# A helical minibinder against Bacillus holo-[acyl-carrier-protein] synthase

A glutamate lay beside a patch of phenylalanine and leucine side chains on Bacillus holo-[acyl-carrier-protein] synthase, placing a negative charge at the edge of an oily surface. A glycine-rich loop and several charged helix residues completed the site, which was faced by an 88-residue minibinder.

Target sequence: MGIDIQSINEIESSIEKHGLKFLNKIFTSEEIAYCSNKHKPSQHFAARFSAKEAFLKALGTGIGSGFCLKDVVVLNKDSGEPYLTYCNQVNRVVIEKKLKAFVSLSHSLEYSIAQVILEHDLT

Starting binder sequence: NSEIEKIERALEAFKEMKRKILRGERIDTDEILRLAEELGVSKEELEAAIEEVGDDFSEMYEAVRKIEVAAEKKLEELREAERRRRHQ

Computed backbone of the complex, before any changes:
């Protein structure tokens, strides 16, 4: 299990200071388009940031892994429900270990919170 | 116990460093190395994480995040071992 809290204002400040360099390092173009199209883009960016952090904490693989935040992709179903998909080495590990992720997002005016639970497929 | 408390303090330092990086504030990379060595992260792992970092703030964020994840995993392992001792 992984949990992460992000200040929405700190994410907004990072976007303002670093611009597309920050966004392109952390988010896919699909994620950027989705969040930028929302009424409060920084809230949605912060939520995705939290989810990516929570997933990598739940996975527990750190230094030397080559895992990056951009390799964990947060998408939405037609219902609006968030789910995770993966790129590169993260995708390979998820497939190899037969992992299934459950993500939960919540927010206040100032913070976004994400929780990720990893389960093995029964094999 | 003192090992668990040491890791907890280092984790708070890493969390604060990540916040500083997001705010665009300068952080002390020698302190990162010192804290990571105290936690038992191998020199090879540290060099790999730092070698990817140039002047780019986002690469510095990723390096600190990776060290934090390793420390959290070690803390969880130590807490689990402590729970087993107390349960017996």
């Amino acid at each position: 299990m992984g949990i992460d809290i992000q200040s929405i204002n700190e994410i907004e400040s990072s976007i303002e200071k670093h611009g597309l360099k920050f966004l392109n390092k952390i988010f896919t173009s699909e994620e950027i388009a989705y969040c930028s199209n929302k009424h409060k883009p920084s809230q949605h960016f912060a939520a995705r940031f939290s989810a990516k952090e929570a997933f990598l904490k739940a996975l527990g693989t750190g230094i030397g892994s080559g895992f990056c935040l951009k390799d964990v992709v947060v998408l939405n179903k037609d219902s609006g429900e968030p789910y995770l998909t993966y790129c590169n080495q993260v995708n390979r590990v998820v497939i190899e270990k037969k992992l299934k992720a459950f993500v939960s997002l919540s927010h206040s005016l100032e913070y976004s919170i994400a929780q990720v639970i990893l389960e093995h497929d029964l094999t | 116990n003192s090992e668990i408390e040491k890791i907890e303090r280092a984790l708070e330092a890493f969390k604060e460093m990540k916040r500083k990086i997001l705010r665009g504030e300068r952080i002390d990379t020698d302190e990162i190395l010192r804290l990571a060595e105290e936690l038992g992260v191998s020199k090879e792992e540290l060099e790999a994480a730092i070698e990817e970092v140039g002047d780019d703030f986002s690469e510095m964020y990723e390096a600190v995040r990776k060290i934090e994840v390793a420390a959290e995993k070690k803390l969880e392992e130590l807490r689990e071992a402590e729970r087993r001792r107390r349960h017996q």

Every structure and every verdict on binding here came from prediction, not measurement.

That glutamate, target E53, formed a salt bridge with binder K18 and a hydrogen bond with binder Y61. The binder's helix 1 reached target E10, S14 and F22, while its helix 4 ran from target H18 and K25 past L69 to the loop around G60 and I63. Each step made several replacements in the parent, the best design up to that point. Replacements always refer to the binder, and target residues are marked as such.

## Helices 1 and 4 across the site

Step 1 combined I21M, E45Q, I67L and E68I, and predicted binding was greatly reduced. In the parent, binder I67 rested against target I63, while I21 and E45 only grazed the target. Binder E68 sat near the like charge of target E53, so removing it might have seemed helpful. The variant could not be placed reliably on the target, however, and the old contacts did not explain so large a loss.

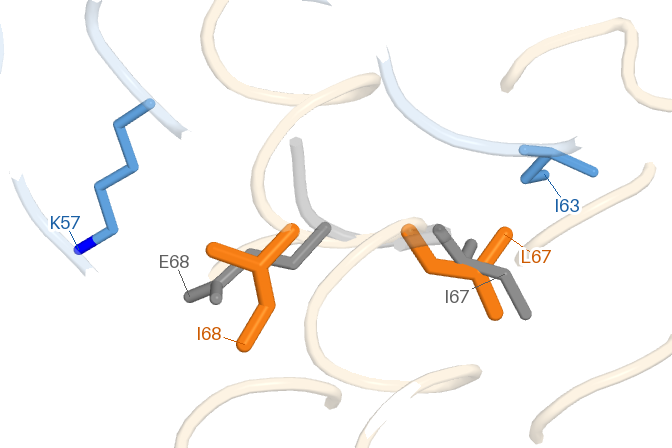
I67L and E68I, overlaid on the parent's pose near target K57 and I63, with old side chains gray, new ones orange and target residues blue. These views use one predicted model apiece and draw its polar contacts as dashes; only those that persist from model to model count as bonds in the text.

Step 2 introduced R19E, L22R, V69A and K73H, a set predicted to be strongly deleterious. Binder R19 had lain against target E10, L22 against target S14 and F22, and V69 and K73 against the glycine-rich loop. No dependable pose emerged. An acid beside a glutamate and a charge against a phenylalanine were both plausible causes.

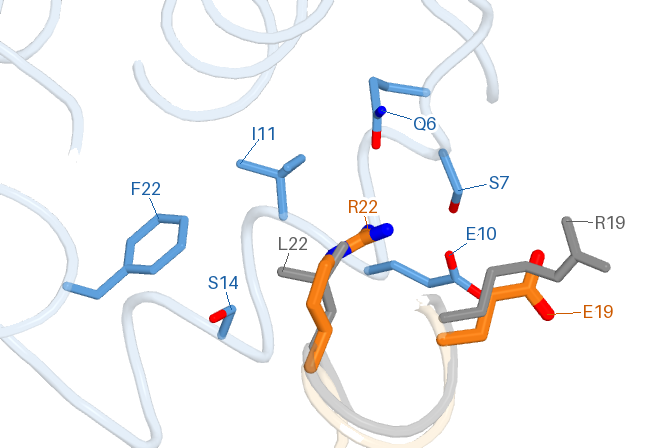
L22R and R19E, overlaid on the parent's pose, with target E10, I11, S14 and F22.

Step 3, with R65A, E68R, E72D and K73H, gave a design far less likely to bind, by the model. Binder R65 had touched target E53 and L69 and hydrogen-bonded to the backbone of target F67, which alanine could not do. The new pose was uncertain, but any attraction between binder R68 and target E53 apparently failed to offset the other changes.

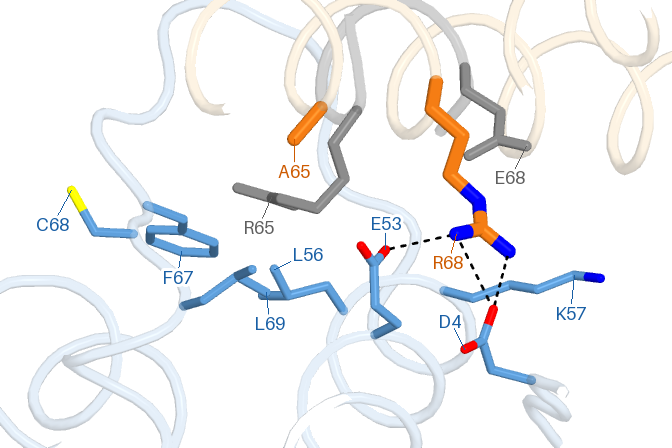
R65A and E68R among target E53, K57, F67 and L69.

Step 4 paired E62Q with R65K, and predicted binding fell sharply. In the parent, binder E62 and R65 bonded to the target backbone at L69 and F67, respectively. Both replacements looked conservative, yet the model found no convincing complex. Backbone hydrogen bonds demand precise geometry, which a neutral amide or a shorter amine may not have reproduced.

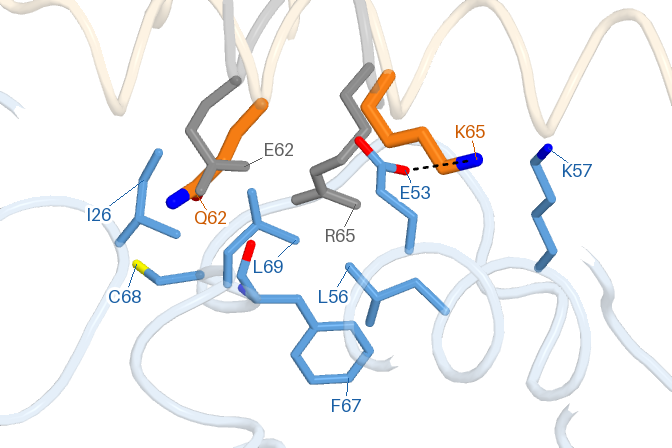
R65K and E62Q beside target E53, F67, C68 and L69.

## The contacts around target F22 and the glycine-rich loop

Step 5 made R19H, L22M, R65K and V69A, which together were predicted to be highly deleterious. The binder's placement became unreliable. Its arginines against target E10 and F67 were both gone, and alanine offered less surface than valine to target K57, G60 and G62, so the loss could have had several sources.

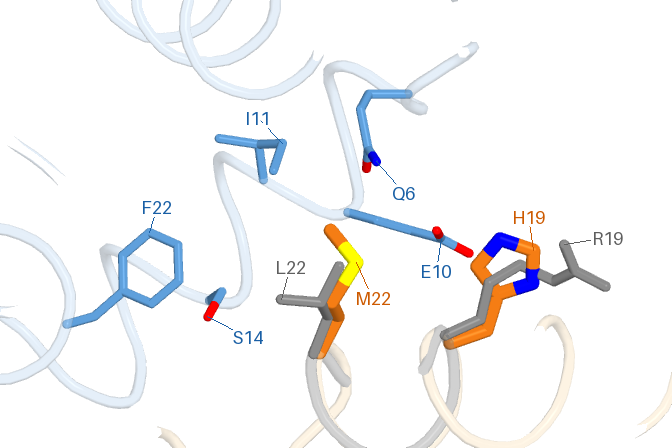
L22M and R19H, superimposed on the parent's pose, with target E10, S14 and F22.

In step 6, L22M and V69D left the design much less likely to bind, by the model. Methionine kept a hydrophobic group available for target F22, though a more flexible one. Aspartate put a charge where valine had fitted against the target loop, and stripping water from it may have cost more than nearby target K57 could repay. There was no trustworthy pose to check this against.

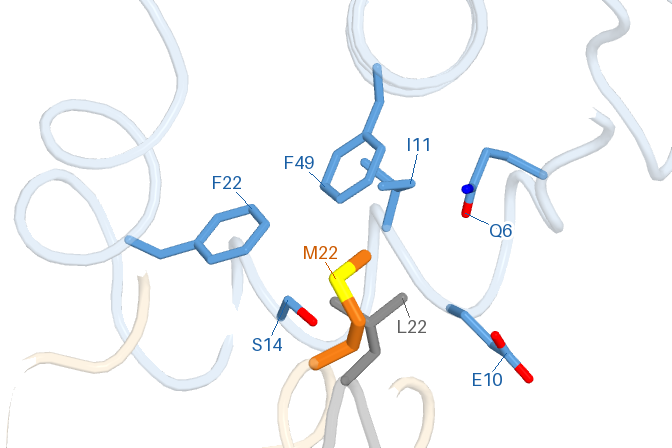
L22M with target I11, S14, F22 and F49.

Step 7 brought I21Q, D56W, F57T and K66H, and predicted binding was greatly reduced. Binder I21 and D56 had been peripheral, whereas F57 had covered target H18 and F22, and K66 had lain along target G62 and I63. The model did not settle on a complex. Threonine was perhaps too short to cover the aromatic pair, and histidine too short to follow the loop.

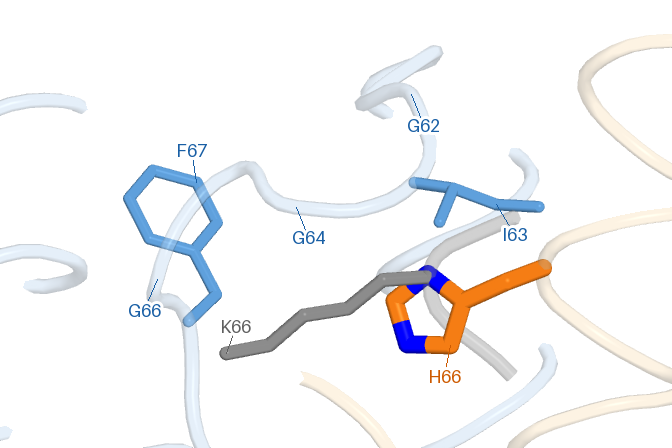
K66H beside target G62, I63, G66 and F67.

Step 8 tested L22D with V69L, a pair predicted to be strongly deleterious. No reliable arrangement was found. Position 69 stayed hydrophobic, so suspicion fell more naturally on binder D22, which would have brought a carboxylate against target F22 and near target E10. Neither replacement was tested alone.

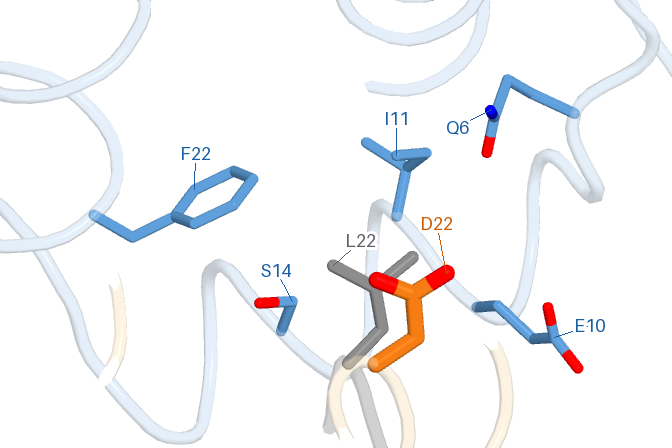
L22D, laid over the parent's pose, with target E10, I11, S14 and F22.

Step 9 combined I21T, L22H, R23W and F57S, and the model rated the result far less likely to bind. Both binder residues that had touched target F22, L22 and F57, became polar, and the salt bridge from R23 to target E10 was no longer possible. With the pose unresolved, lost hydrophobic cover remained a reasonable inference.

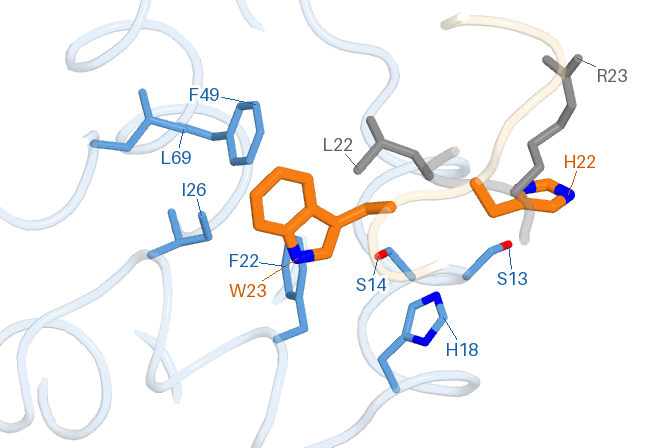
L22H and R23W, overlaid on the parent's pose, with target S14, H18, F22 and F49.

## The acidic residues, target E53 and E10

In step 10, E45D and Y61F sharply reduced predicted binding. Binder E45 had only brushed target I63, but Y61 had set its ring against target F49 and L69 while hydrogen-bonding to target E53. Phenylalanine kept the ring and lacked the hydroxyl. That missing bond was the likelier cause, although E45D came with it and the variant had no dependable pose.

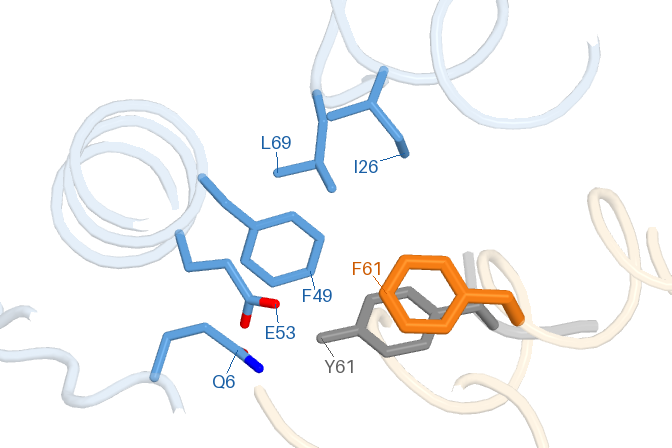
Y61F among target Q6, F49, E53 and L69.

Step 11 joined R19E to R23W and was predicted to be severely deleterious. Both binder arginines had met target E10, one by packing and the other through a salt bridge. The variant could not be positioned with confidence, but exchanging two positive charges for an acid and a bulky ring probably suited that glutamate poorly.

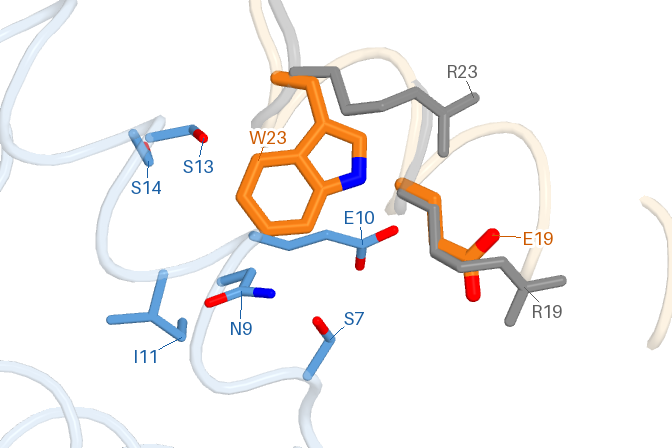
R23W and R19E, superimposed on the parent's pose, with target N9, E10, S13 and S14.

## Helix 4 from end to end

Step 12 introduced K15E, S58V, K66R and V69I, and predicted binding was greatly improved. Binder V58 kept serine's contact with target K25 and added target I26. Where K66 had lain on target G62 and I63, R66 met target G66 and hydrogen-bonded to the backbone of target F67. The larger I69 gave up target G62 and reached target L56, while keeping target K57 and G60.

Binder E15, in place of a lysine with no steady partner, came near the like charge of target D4. Elsewhere, binder R23 gained a backbone hydrogen bond with target K17, and D56 and Y61 gained packing on target K25 and E53, respectively, while L22 lost its packing on target S14 and E72 on target K57. Added hydrophobic contact and the new bond to the loop plausibly drove the gain, though no single replacement could be credited. All four were carried forward in the new parent.

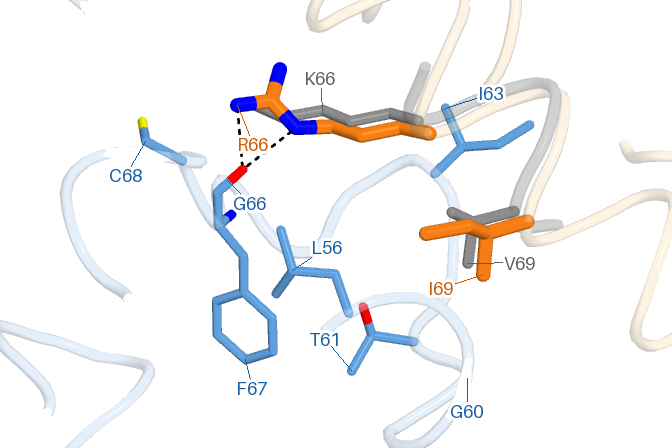
K66R and V69I with target L56, G60, I63, G66 and F67.

Step 13 made Y61F and I69R, leaving a design far less likely to bind, by the model. The hydroxyl that bonded to target E53 was again removed, and arginine brought a positive charge to where isoleucine had touched target L56 and K57. Either could have been costly, and no credible pose was available to separate them.

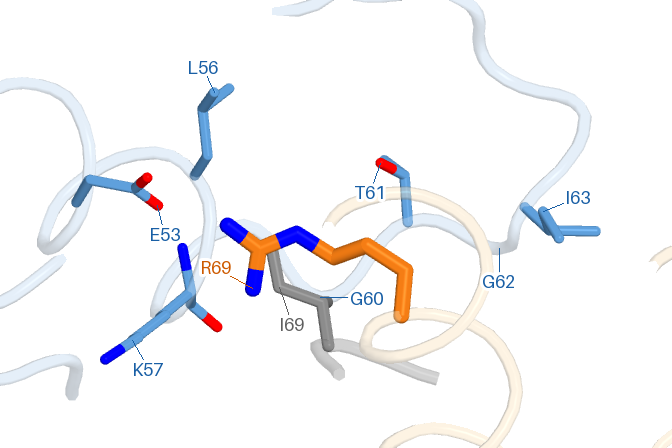
I69R near target E53, L56, K57 and G60.

Step 14 paired E15L with I69L and was predicted to be about neutral. Binder L15 shed the repulsion with target D4 but found no steady partner. Leucine at binder position 69 kept target L56 and K57 and lost target G60. Salt bridges appeared from binder R19 to target E10 and from E72 to target K57, without a net gain, so the parent was retained. Leucine's acceptability here also pointed toward L22D as the trouble in step 8.

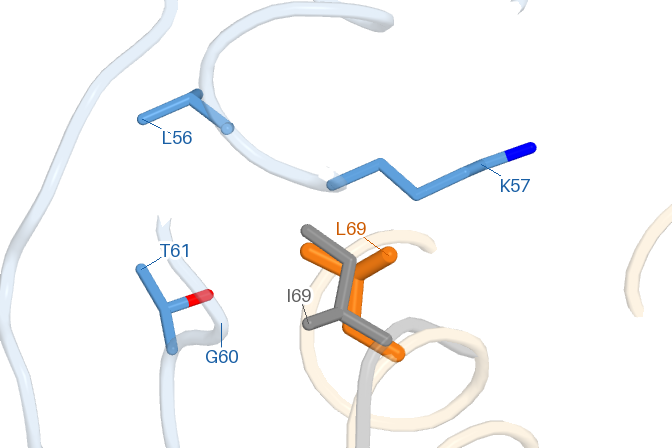
I69L beside target L56, K57, G60 and T61.

In step 15, L33V and F57M improved predicted binding. Position 33, in binder helix 2, had no steady target contact before or after, and M57 covered target H18 and F22 as phenylalanine had. Binder L22 gained target I11, and R19 formed a salt bridge with target E10, although that bridge had also appeared in step 14. Flexible methionine, or a shift within the binder, may have let helix 1 seat better, but the contacts did not settle this. Both replacements passed into the new parent.

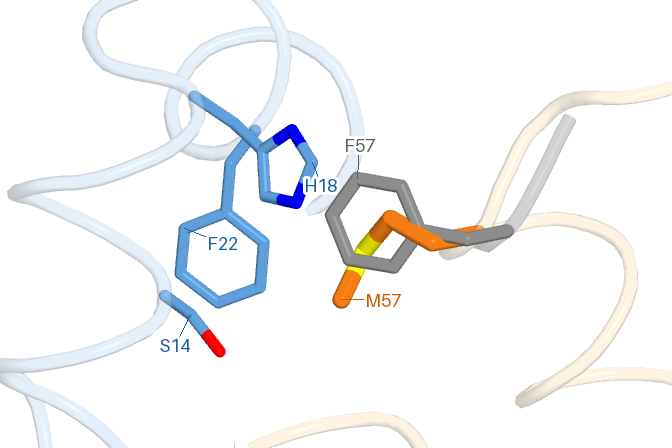
F57M with target S14, H18 and F22.

## The hydrophobic patch and its rim

Step 16 combined L22R, V41A, V58M and R66G, a set predicted to be strongly deleterious. In this parent, binder L22 nestled among target E10, I11, F22 and F49, and V58 touched target F22, K25 and I26. Binder V41 and R66 both met target I63. The variant had no reliable placement, plausibly because a charge entered the hydrophobic patch while glycine removed the side chain that bonded to target F67.

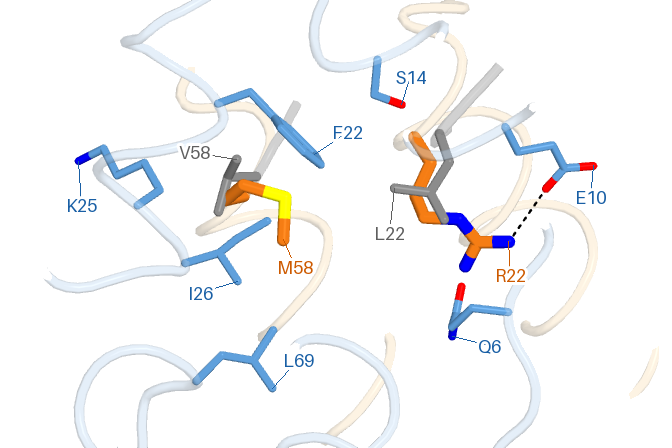
L22R and V58M with target E10, F22, K25 and I26.

Step 17 tested M57L and E62L, and predicted binding dropped steeply. Leucine at binder position 62 could not supply glutamate's hydrogen bond to the backbone of target L69. At position 57, its branched shape may have fitted target H18 and F22 less well than methionine or phenylalanine. The modelled complex was too uncertain to distinguish these explanations.

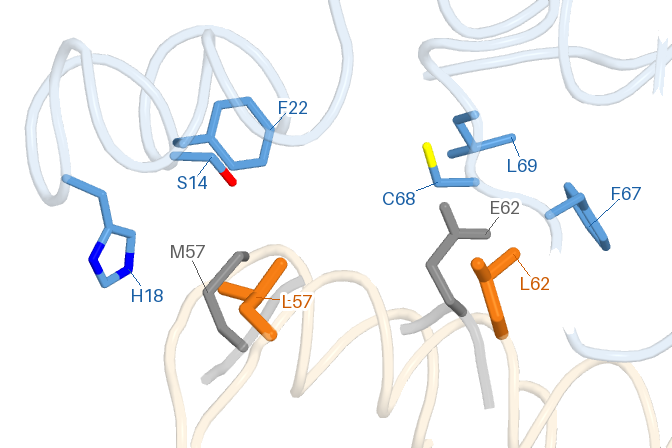
E62L and M57L with target H18, F22, C68 and L69.

Step 18, with L22Y, D56Q, V58Q and K73L, produced a design much less likely to bind, by the model. Binder K73 had scarcely reached target G60, but D56 had formed a salt bridge with target K25. No firm pose was obtained. Besides the loss of that charge pair, tyrosine may have crowded the space around L22, and glutamine would have offered a polar group to target F22 and I26.

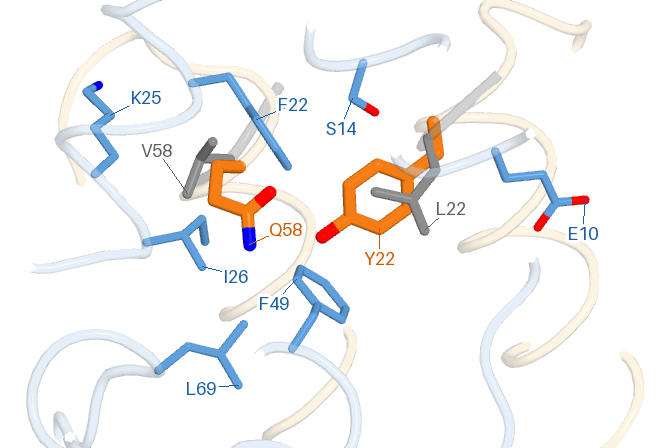
L22Y and V58Q, laid over the parent's pose, with target F22, K25, I26 and F49.

Step 19 made L22V, G24Q, R65I and E72I, and predicted binding was greatly reduced. Here the new contacts could be read. Binder V22 kept target E10 and the backbone hydrogen bond with target S14, but no longer reached target I11, F22 or F49. Binder I65 touched target F67 without arginine's bond to its backbone, and lost target E53 and L69. Position 72 went from a marginal contact to no steady one.

Binder Q24 added hydrogen bonds to target S13, S14 and K17, and Y61 and R66 gained bonds to target Q6 and S65, respectively. Meanwhile, binder R19 lost its salt bridge, V41 left target I63, M57 left target H18, and E15 approached the like charge of target E53. The new hydrogen bonds apparently could not make up for weaker central contacts, and the parent was kept.

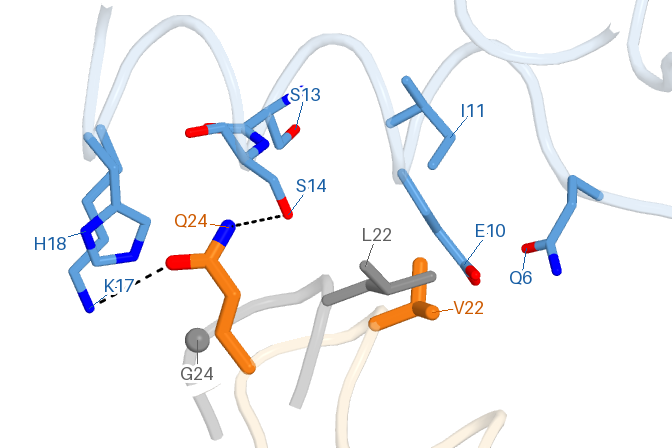
L22V and G24Q with target E10, I11, S13, S14 and K17.

## The interface as a whole

The best design came from step 15 and carried K15E, L33V, F57M, S58V, K66R and V69I. Its interface was modelled with confidence, and its predicted binding was far better than that of the starting design.

Final binder sequence: NSEIEKIERALEAFEEMKRKILRGERIDTDEIVRLAEELGVSKEELEAAIEEVGDDMVEMYEAVRRIEIAAEKKLEELREAERRRRHQ

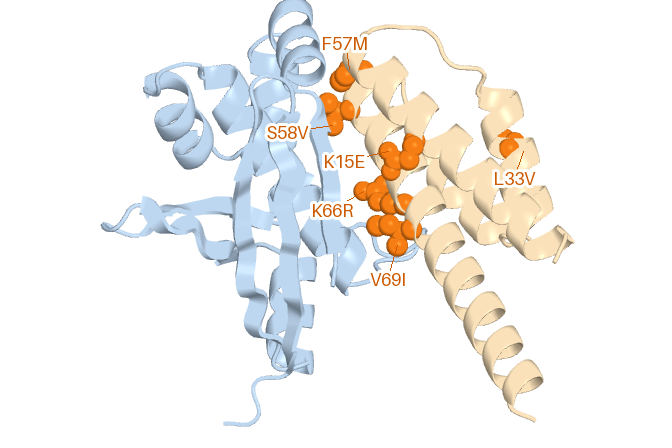
The final complex, with the target pale blue, the binder pale orange and side chains that differ from the start as orange spheres.

The predictions favored hydrophobic cover around target F22: leucine at binder position 22, methionine at 57 and valine at 58. At position 69 they favored isoleucine or leucine reaching target L56. Between these areas, the preferred design had Y61 hydrogen-bonded to target E53, E62 to the backbone of target L69, and R65 and R66 to the backbone of target F67. Complementary charges surrounded them, with binder R19 and R23 at target E10, K18 at target E53, and D56 and E59 at target K25. Binder E15 paired with target K57 in the final model, although leucine had been tolerated there.

The predictions disfavored designs that changed the size, shape or polarity of binder L22, put small polar residues at 57, placed alanine or a charge at 69, removed the Y61 hydroxyl, or replaced E62, R65 or the arginines facing target E10. Because replacements always came in groups, these preferences remained inferences. Overall, the model favored keeping the hydrogen bonds to target E53 and the target backbone while filling out the hydrophobic contacts on either side.